Side-chain preferences of a nanobody against a putative Se/S carrier protein

The target is a putative Se/S carrier protein-like domain-containing protein from Eubacteriales: MECLAIYDSGNFAYRVCRIFEKKGLEFEVIATPCKISEAGCGYCLSFPCEYLKSVLAESLACGCPVRAAYKVVEQNRKREYIKIER

The starting binder is a nanobody of 119 residues: QLQLVESGGGLVQAGGSLRLSCTASGRVYAMGWFRQGPGKEREFVALIDWETDKTYYADSVKGRFTISRDNAKNTLYLQMNSLKSEDTAVYYCAALRVSDDGDSWQIYWGKGTRVTVSS

Co-folded model of the target and the binder:
């Protein structure tokens, strides 16, 4: 299952992505989907949801706290986004 | 909901030592320390993963500060040695909670404890 982490800046998403790359984990920085984008532009971190706890901890440790997180589900060949509540 | 109780701040001369404590009222995934100096943004100091004991340090404190925990007391510690005037700040305890199903998460912040390092 895919998860998305939204940051205040795309630079934060890239910084966290590189932290995990150094650990041998190939996460991805993608354009923030329009359905969940506040500003119509932006980049977020895409990763397997099993790493949610690690992503939250690493983001906090690098000074790049996650602003919002989503689970991605497919329903009838459509991608839907479920906000992980704070 | 989760309460964080900090202690240990104070006035100390450069080169001295202090130990900060933070007790959490419930289960946490990770805990750590942040600080905010005069006229500066809040910055990361140290973090410990509660499940694995993995520790993280800002470069500016490596070798001088040690983060640790006491699992039985649910208490986080920061031992600060070889203190410098640039370590003067309000130190904040932070805790990360993530629900077992991954459907919710929160970061909790303490009220802060002041550390002043005099030259």

Numbering is sequential along each chain and follows no antibody scheme. The site centres on a target helix, where nonpolar Leu52, Leu56, Ala57, Leu60 and Ala61 lie among charged Lys53 and Glu58. It extends to a target strand bearing Lys71 and to the terminal loop of Ile84, Glu85 and Arg86. All structures and binding effects described here come from computation, not measurement. Each step mutates the best design so far.

The first step changes binder Ile107, which rests against target Leu60, to Val. The binder with this mutation is predicted to outbind the starting design, and Val107 is kept. The shorter side chain only grazes target Leu60, so the contacts do not explain the gain.

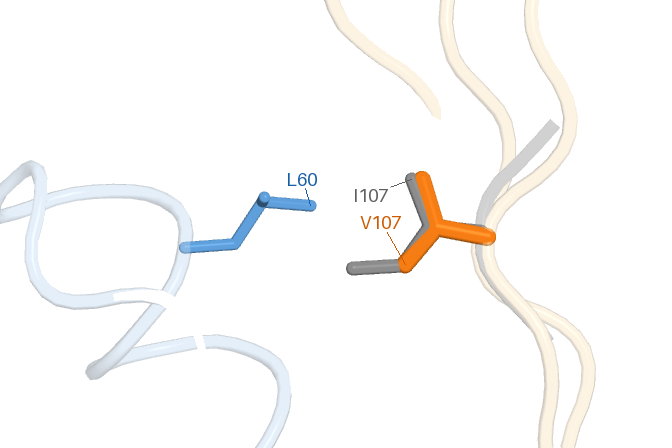
Ile107 to Val beside target Leu60, with the old side chain gray, the new one orange and the target blue. Only one of the repeated predictions is pictured each time, with dashes for its possible hydrogen bonds; a bond that most other predictions lack is treated as absent in the text.

The next step pairs Leu47 to Ala with Tyr56 to Phe. The leucine touches target Ala57, while the tyrosine lies against target Glu58 and Ala61 and hydrogen-bonds to the glutamate. Versus the best design so far, the variant is predicted to be the weaker binder and is dropped. Ala47 meets target Ala61, and Phe56 covers target Glu58, Ala61 and Cys62 without the hydrogen bond. The missing hydroxyl is a plausible cause, although the smaller residue at 47 may contribute.

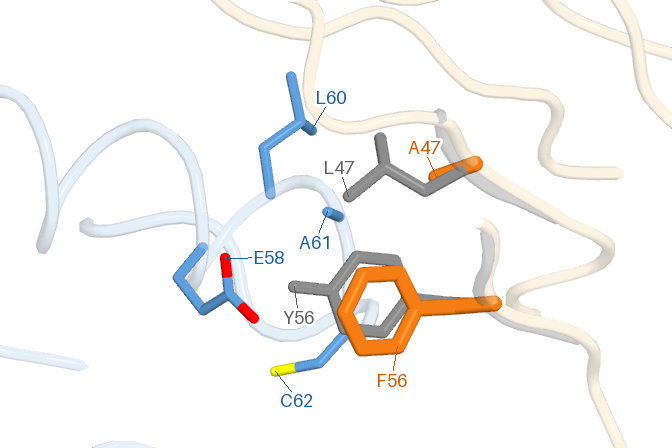
Tyr56 to Phe and Leu47 to Ala near target Glu58, Leu60, Ala61 and Cys62, with the old binder laid onto the new pose.

Gly102 to Leu comes with Gln106 to Asn. The glycine only brushes target Leu52, Lys71 and Ile84, as the glutamine does target Arg86. Swapping in the pair is expected to leave the nanobody a far stronger binder, and both are kept. Leu102 nestles against target Cys49, Leu52 and Lys53, its backbone hydrogen-bonding to target Lys71, while Asn106 hydrogen-bonds to target Arg86. Covering a largely nonpolar patch probably helps, though neither mutation is tested alone.

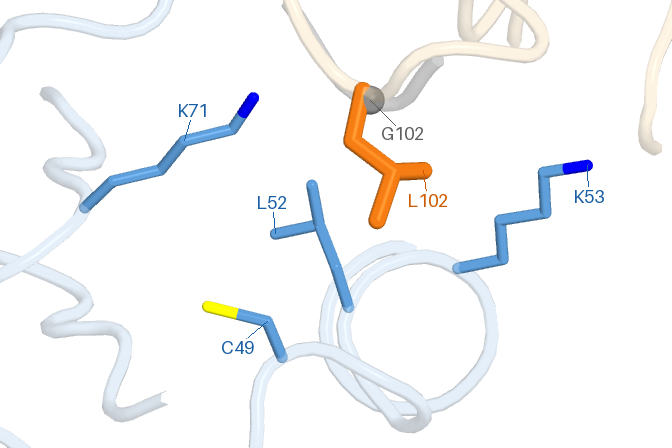
Gly102 to Leu among target Cys49, Leu52, Lys53 and Lys71.

Val28 to Ala, Asp49 to Asn and Thr55 to Leu alter binder residues with no lasting hold on the target. Per the model, they probably enhance recognition, and all three are carried forward. The new residues make no steady contact either, but target Ala57 now meets binder Tyr29 instead of binder Leu47. The benefit may be indirect, through the positioning of neighbours.

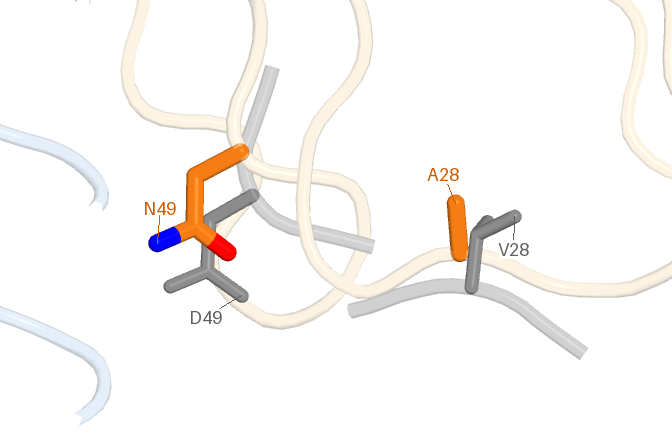
Val28 to Ala and Asp49 to Asn, with no target residue near enough to draw.

Binder Tyr56, hydrogen-bonded to target Glu58 and touching target Ala61, next becomes Lys. The binder with this mutation roughly matches the best design so far in predicted binding, and Tyr stays. Lys56 forms a salt bridge with the glutamate and still reaches the alanine, but binder Lys54 loses its own bridge to that glutamate. One charge pair may simply replace another.

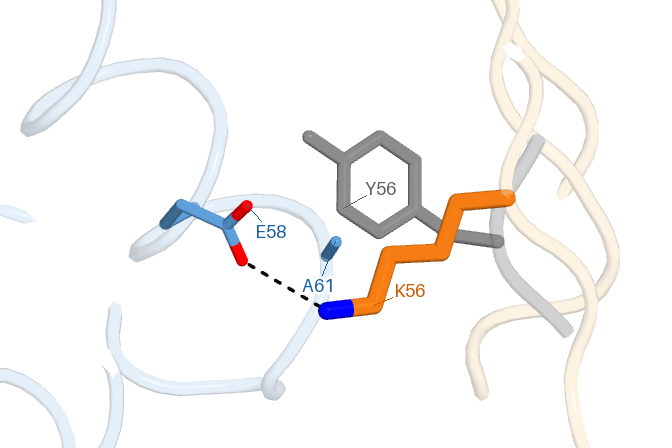
Tyr56 to Lys beside target Glu58 and Ala61.

Asp103 to Ser replaces a residue that makes a salt bridge to target Lys71 and a backbone hydrogen bond to target Glu85. Versus the best design so far, the variant is predicted to bind about equally well and is not adopted. Ser103 retains only the backbone bond, which suggests that the salt bridge adds little, as is common for charge pairs exposed to water.

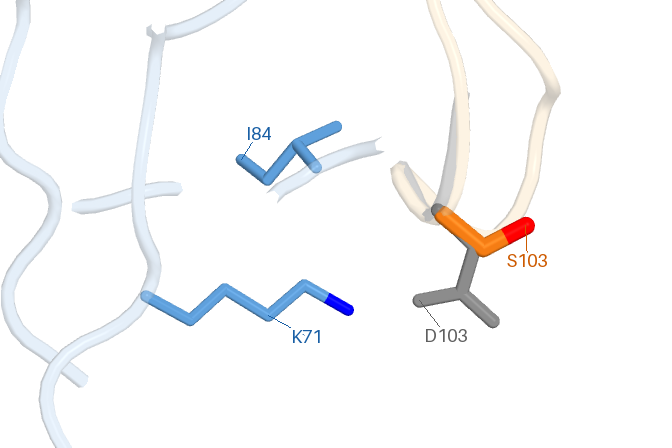
Asp103 to Ser near target Lys71 and Ile84.

The following step combines Leu47 to Ile, Tyr56 to Asn and Ser99 to Glu. The leucine now touches target Ala61, the tyrosine holds target Glu58 and Ala61, and the serine skims target Lys53. Swapping in these residues is expected to leave a weaker binder, so they are discarded. Ile47 only grazes target Ala57, and Asn56 and Glu99 find no steady partner. The salt bridges from binder Lys54 to target Glu58 and from binder Asp100 to target Lys53 also vanish. A looser grip on the helix is the likely cost.

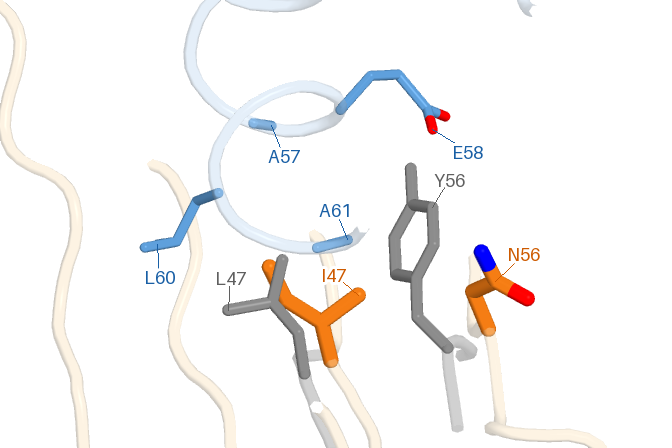
Tyr56 to Asn and Leu47 to Ile along target Ala57, Glu58, Leu60 and Ala61.

Lys54 to Tyr is tried with Trp105 to His. The lysine pairs with target Glu58, close to the like charge of target Lys23. The tryptophan lies among target Leu56, Val66, Ile84 and Arg86, its backbone bonded to target Glu85. Per the model, the pair probably impairs recognition, and it is dropped. Tyr54 loses the salt bridge, while His105 keeps the tryptophan's partners except target Val66. A smaller, more polar ring may fill this hollow less well, but either mutation could be responsible.

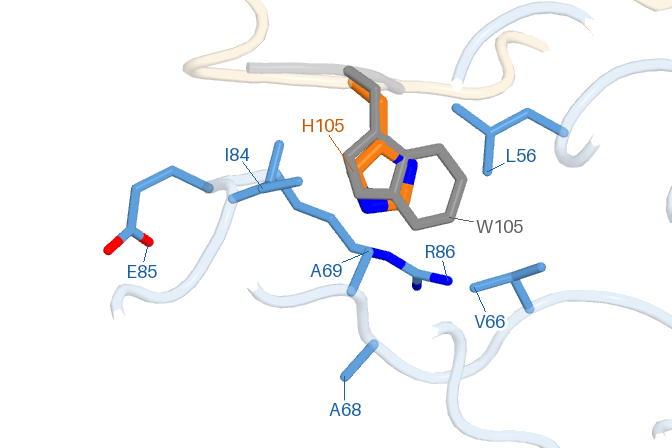
Trp105 to His among target Leu56, Val66, Ile84, Glu85 and Arg86.

Tyr29 to Ser, Leu47 to Val and Leu96 to Val all face the target helix, where the tyrosine covers Lys53 and Ala57, the first leucine Ala61, and the second Leu56 and Ala57. The binder with these mutations is predicted to underperform the best design so far by a wide margin and is set aside. Ser29 scarcely reaches target Lys53, Val96 trades target Ala57 for Leu60, and Val47 touches target Leu60 and Ala61. Shrinking all three side chains probably loosens the fit.

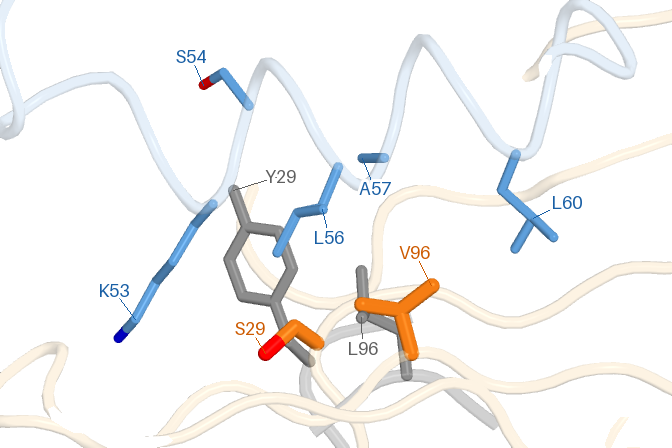
Leu96 to Val and Tyr29 to Ser facing target Lys53, Leu56, Ala57 and Leu60.

Next come Tyr29 to Asp, Val98 to Gln and Asn106 to Trp. The tyrosine and valine both contact target Lys53, and the asparagine now leans on target Arg86. Versus the best design so far, the variant is predicted to be much the weaker binder and is rejected. It cannot be placed reliably on the target, so its contacts are unknown. Lost nonpolar packing at the helix and added bulk at 106 are both possible causes.

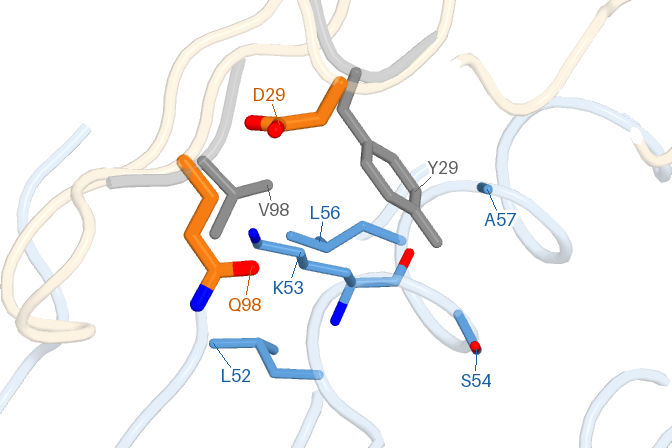
Val98 to Gln and Tyr29 to Asp, with target Leu52, Lys53, Leu56 and Ala57.

Another step joins Tyr56 to Thr, Leu102 to Val and Ser104 to Asn. The tyrosine engages target Glu58 and Ala61, the leucine covers target Cys49, Leu52 and Lys53, and the serine brushes target Ile84 and Glu85. Swapping in the three is expected to weaken binding, and none is kept. Thr56 gives up the glutamate, the Val102 side chain reaches only target Leu52, and Asn104 remains marginal. Shorter reach at 56 and 102 is the likeliest explanation.

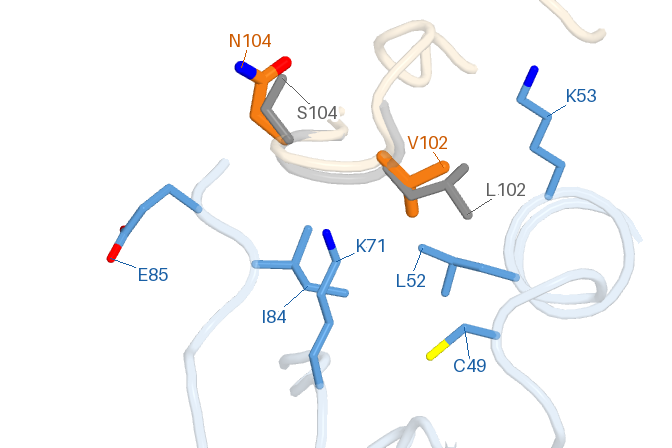
Leu102 to Val and Ser104 to Asn near target Cys49, Leu52, Lys53, Ile84 and Glu85.

Tyr29 to Arg replaces the ring lying on target Lys53 and Ala57. Per the model, this mutation probably impairs recognition severely, and Tyr stays. No dependable bound arrangement emerges, but arginine would plausibly bring a positive charge beside the target lysine while removing an aromatic packing surface.

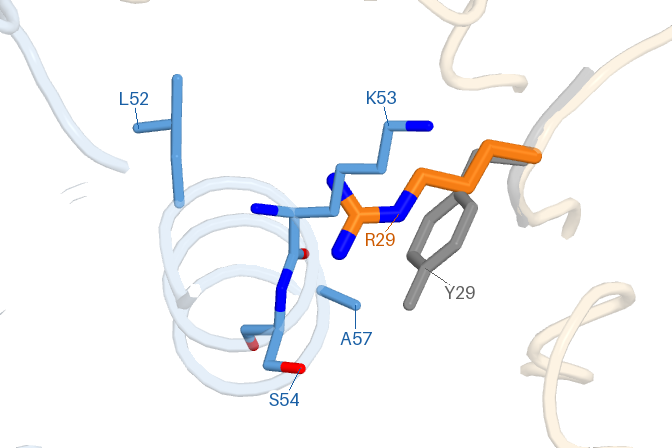
Tyr29 to Arg near target Lys53 and Ala57, with the variant laid onto the earlier design's pose.

Leu96 to Ile accompanies Ser104 to Asp. The leucine sits on target Leu56 and Ala57, and the serine lies at the edge of target Ile84 and Glu85. The binder with both is predicted to fall far short of the best design so far and is dropped. Ile96 adds target Leu60 and Asp104 settles against target Glu85, yet binder Tyr29 loses target Ala57 and binder Leu102 loses target Lys53. Isoleucine branches nearer the backbone, which may disturb the surrounding fit.

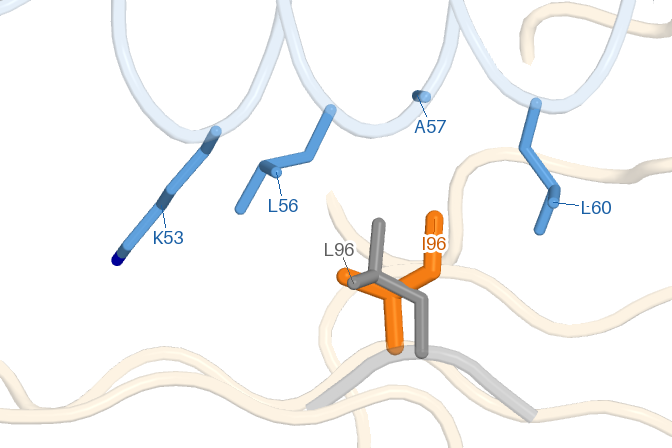
Leu96 to Ile facing target Lys53, Leu56, Ala57 and Leu60.

Arg97 to Leu is then combined with Asp103 to Ser. The arginine has no regular target partner, whereas the aspartate bridges to target Lys71. Versus the best design so far, the variant is modelled as about equally good and is not retained. Leu97 likewise finds no partner, and Ser103 keeps the backbone bond to target Glu85. The salt bridge again appears dispensable.

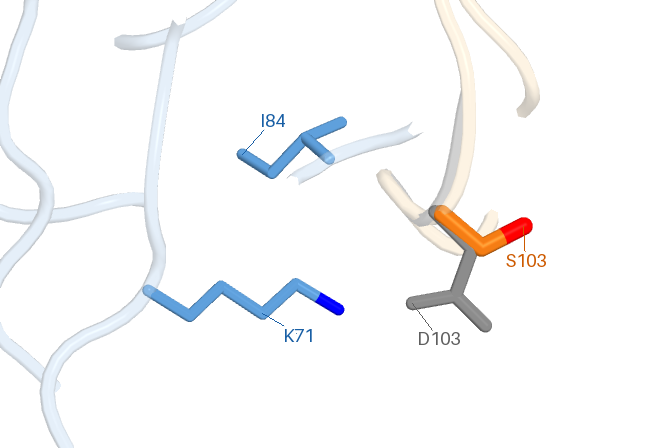
Asp103 to Ser, with target Lys71 and Ile84.

Binder Asp103, linked to target Lys71 and Glu85, now becomes Tyr. Swapping in the ring is expected to leave a weaker binder, so Asp stays. Tyr103 lies against the lysine but loses both the salt bridge and the backbone bond to the glutamate. Since serine sheds the bridge without apparent cost, the backbone bond or the ring's bulk probably makes the difference.

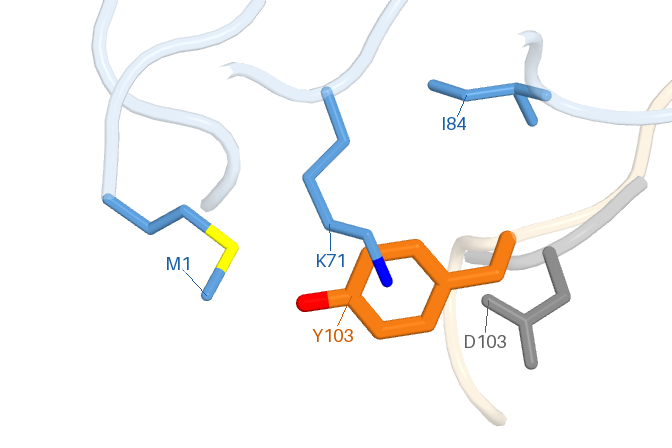
Asp103 to Tyr near target Met1, Lys71 and Ile84.

Leu96 to Phe is paired with Asp101 to Glu. The leucine contacts target Leu56 and Ala57, and the aspartate's backbone hydrogen-bonds to target Lys71. Per the model, the pair probably impairs recognition greatly, and it is discarded. Glu101 preserves the bond, but Phe96 loses target Ala57, while binder Leu102 parts from target Lys53 and binder Asp103 loses its salt bridge. The ring may be too bulky here, although its effect is not isolated.

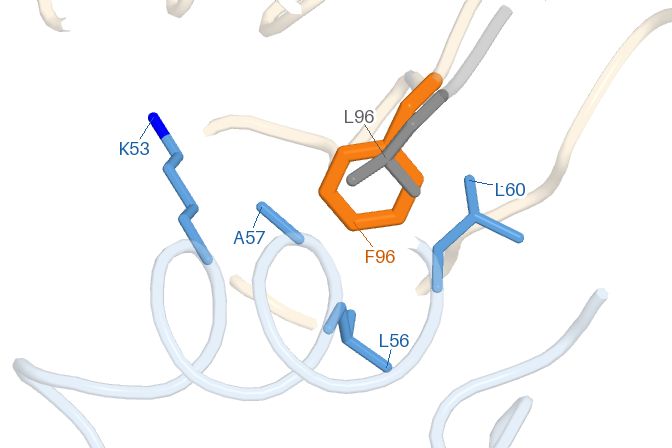
Leu96 to Phe beside target Lys53, Leu56, Ala57 and Leu60.

Ser104 to Asp is now made alone, where the serine lightly touches target Ile84 and Glu85. The binder with this mutation is predicted to roughly match the best design so far, and Ser stays. Asp104 rests against target Glu85 to no evident effect, which points to Ile96 as the main liability in the earlier pairing.

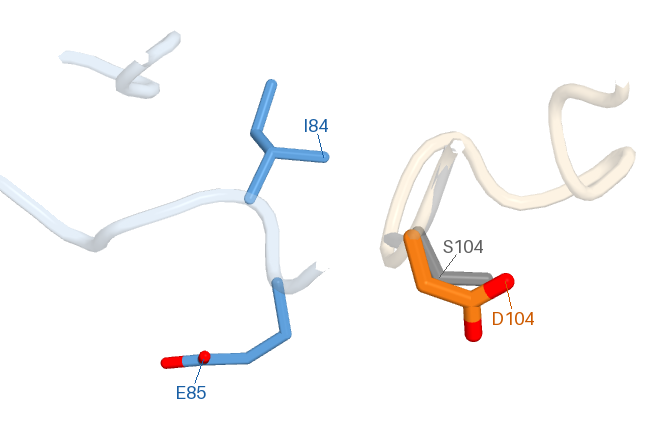
Ser104 to Asp beside target Ile84 and Glu85.

Val98 to Asp and Asp100 to Trp change two partners of target Lys53, one packing against it and the other forming a salt bridge. Versus the best design so far, the variant is predicted to be a far weaker binder and is dropped. Asp98 and binder Glu51 now bridge to the lysine, but Trp100 finds no steady contact. Binder Tyr29, Asp101 and Leu102 lose target Ala57, Lys71 and Lys53, respectively. New charge pairs apparently cannot make up for the disrupted fit.

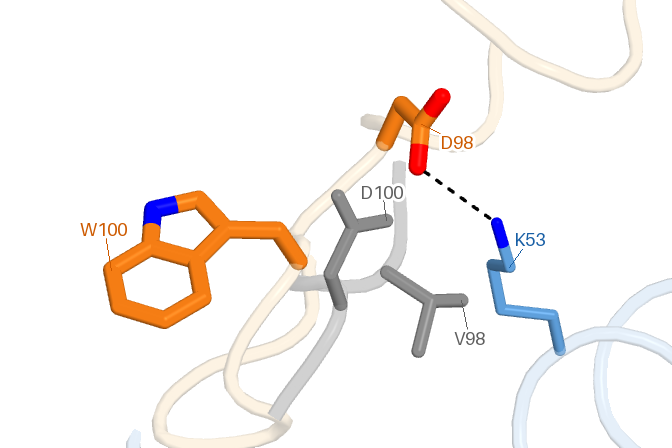
Val98 to Asp and Asp100 to Trp around target Lys53, with the old binder laid onto the new pose.

Asp53 to Gly comes with Asp101 to Ser. The first aspartate has no stable target contact, and the second bonds through its backbone to target Lys71. Swapping in both is expected to leave an about equally good binder, and neither is adopted. Gly53 stays unengaged and Ser101 keeps the bond, presumably because it needs no particular side chain.

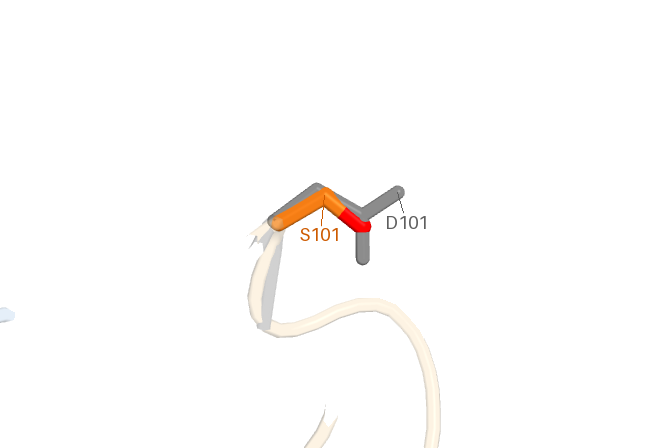
Asp101 to Ser, with no target residue near enough to draw.

The best design overall carries Val28 to Ala, Asp49 to Asn, Thr55 to Leu, Gly102 to Leu, Gln106 to Asn and Ile107 to Val. It is predicted to bind far better than the start, through a confidently modelled interface. Its sequence is: QLQLVESGGGLVQAGGSLRLSCTASGRAYAMGWFRQGPGKEREFVALINWETDKLYYADSVKGRFTISRDNAKNTLYLQMNSLKSEDTAVYYCAALRVSDDLDSWNVYWGKGTRVTVSS

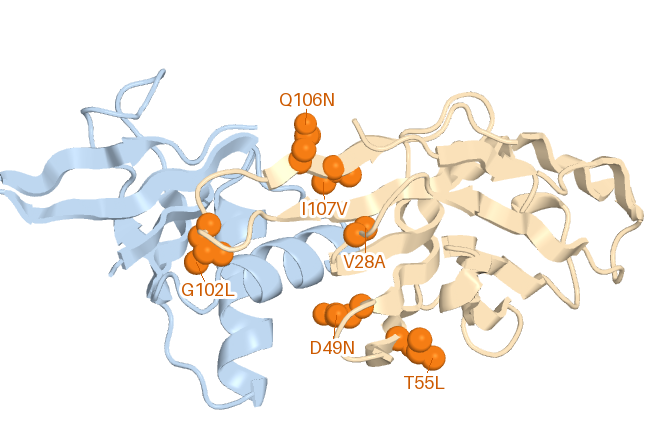
The final complex, with the target pale blue, the binder pale orange and the side chains that differ from the start as orange spheres.

Against this target, the predictions favour closely fitted nonpolar packing along the helix: binder Tyr29 over target Lys53 and Ala57, binder Leu96 on target Leu56 and Ala57, binder Val98 against target Lys53, and binder Leu102 reaching target Cys49 and Leu52. Binder Phe34, Phe44 and Leu47 cover target Leu60 and Ala61, and Val is preferred to Ile at binder position 107. At the target's terminal loop, the favoured arrangement is the large ring of binder Trp105, with Asn106 beside it and backbone bonds from binder positions 103 and 105 to target Glu85. Binder position 56 appears to need a long side chain able to bond with target Glu58, as Tyr and Lys do. Binder positions 101, 103 and 104 accept either Ser or Asp. The predictions argue against Arg at 29, Tyr at 103 and, on evidence from combined mutations, reshaping Leu96, shortening the side chains at 29, 56, 102 or 105, or trading packing around target Lys53 for extra salt bridges.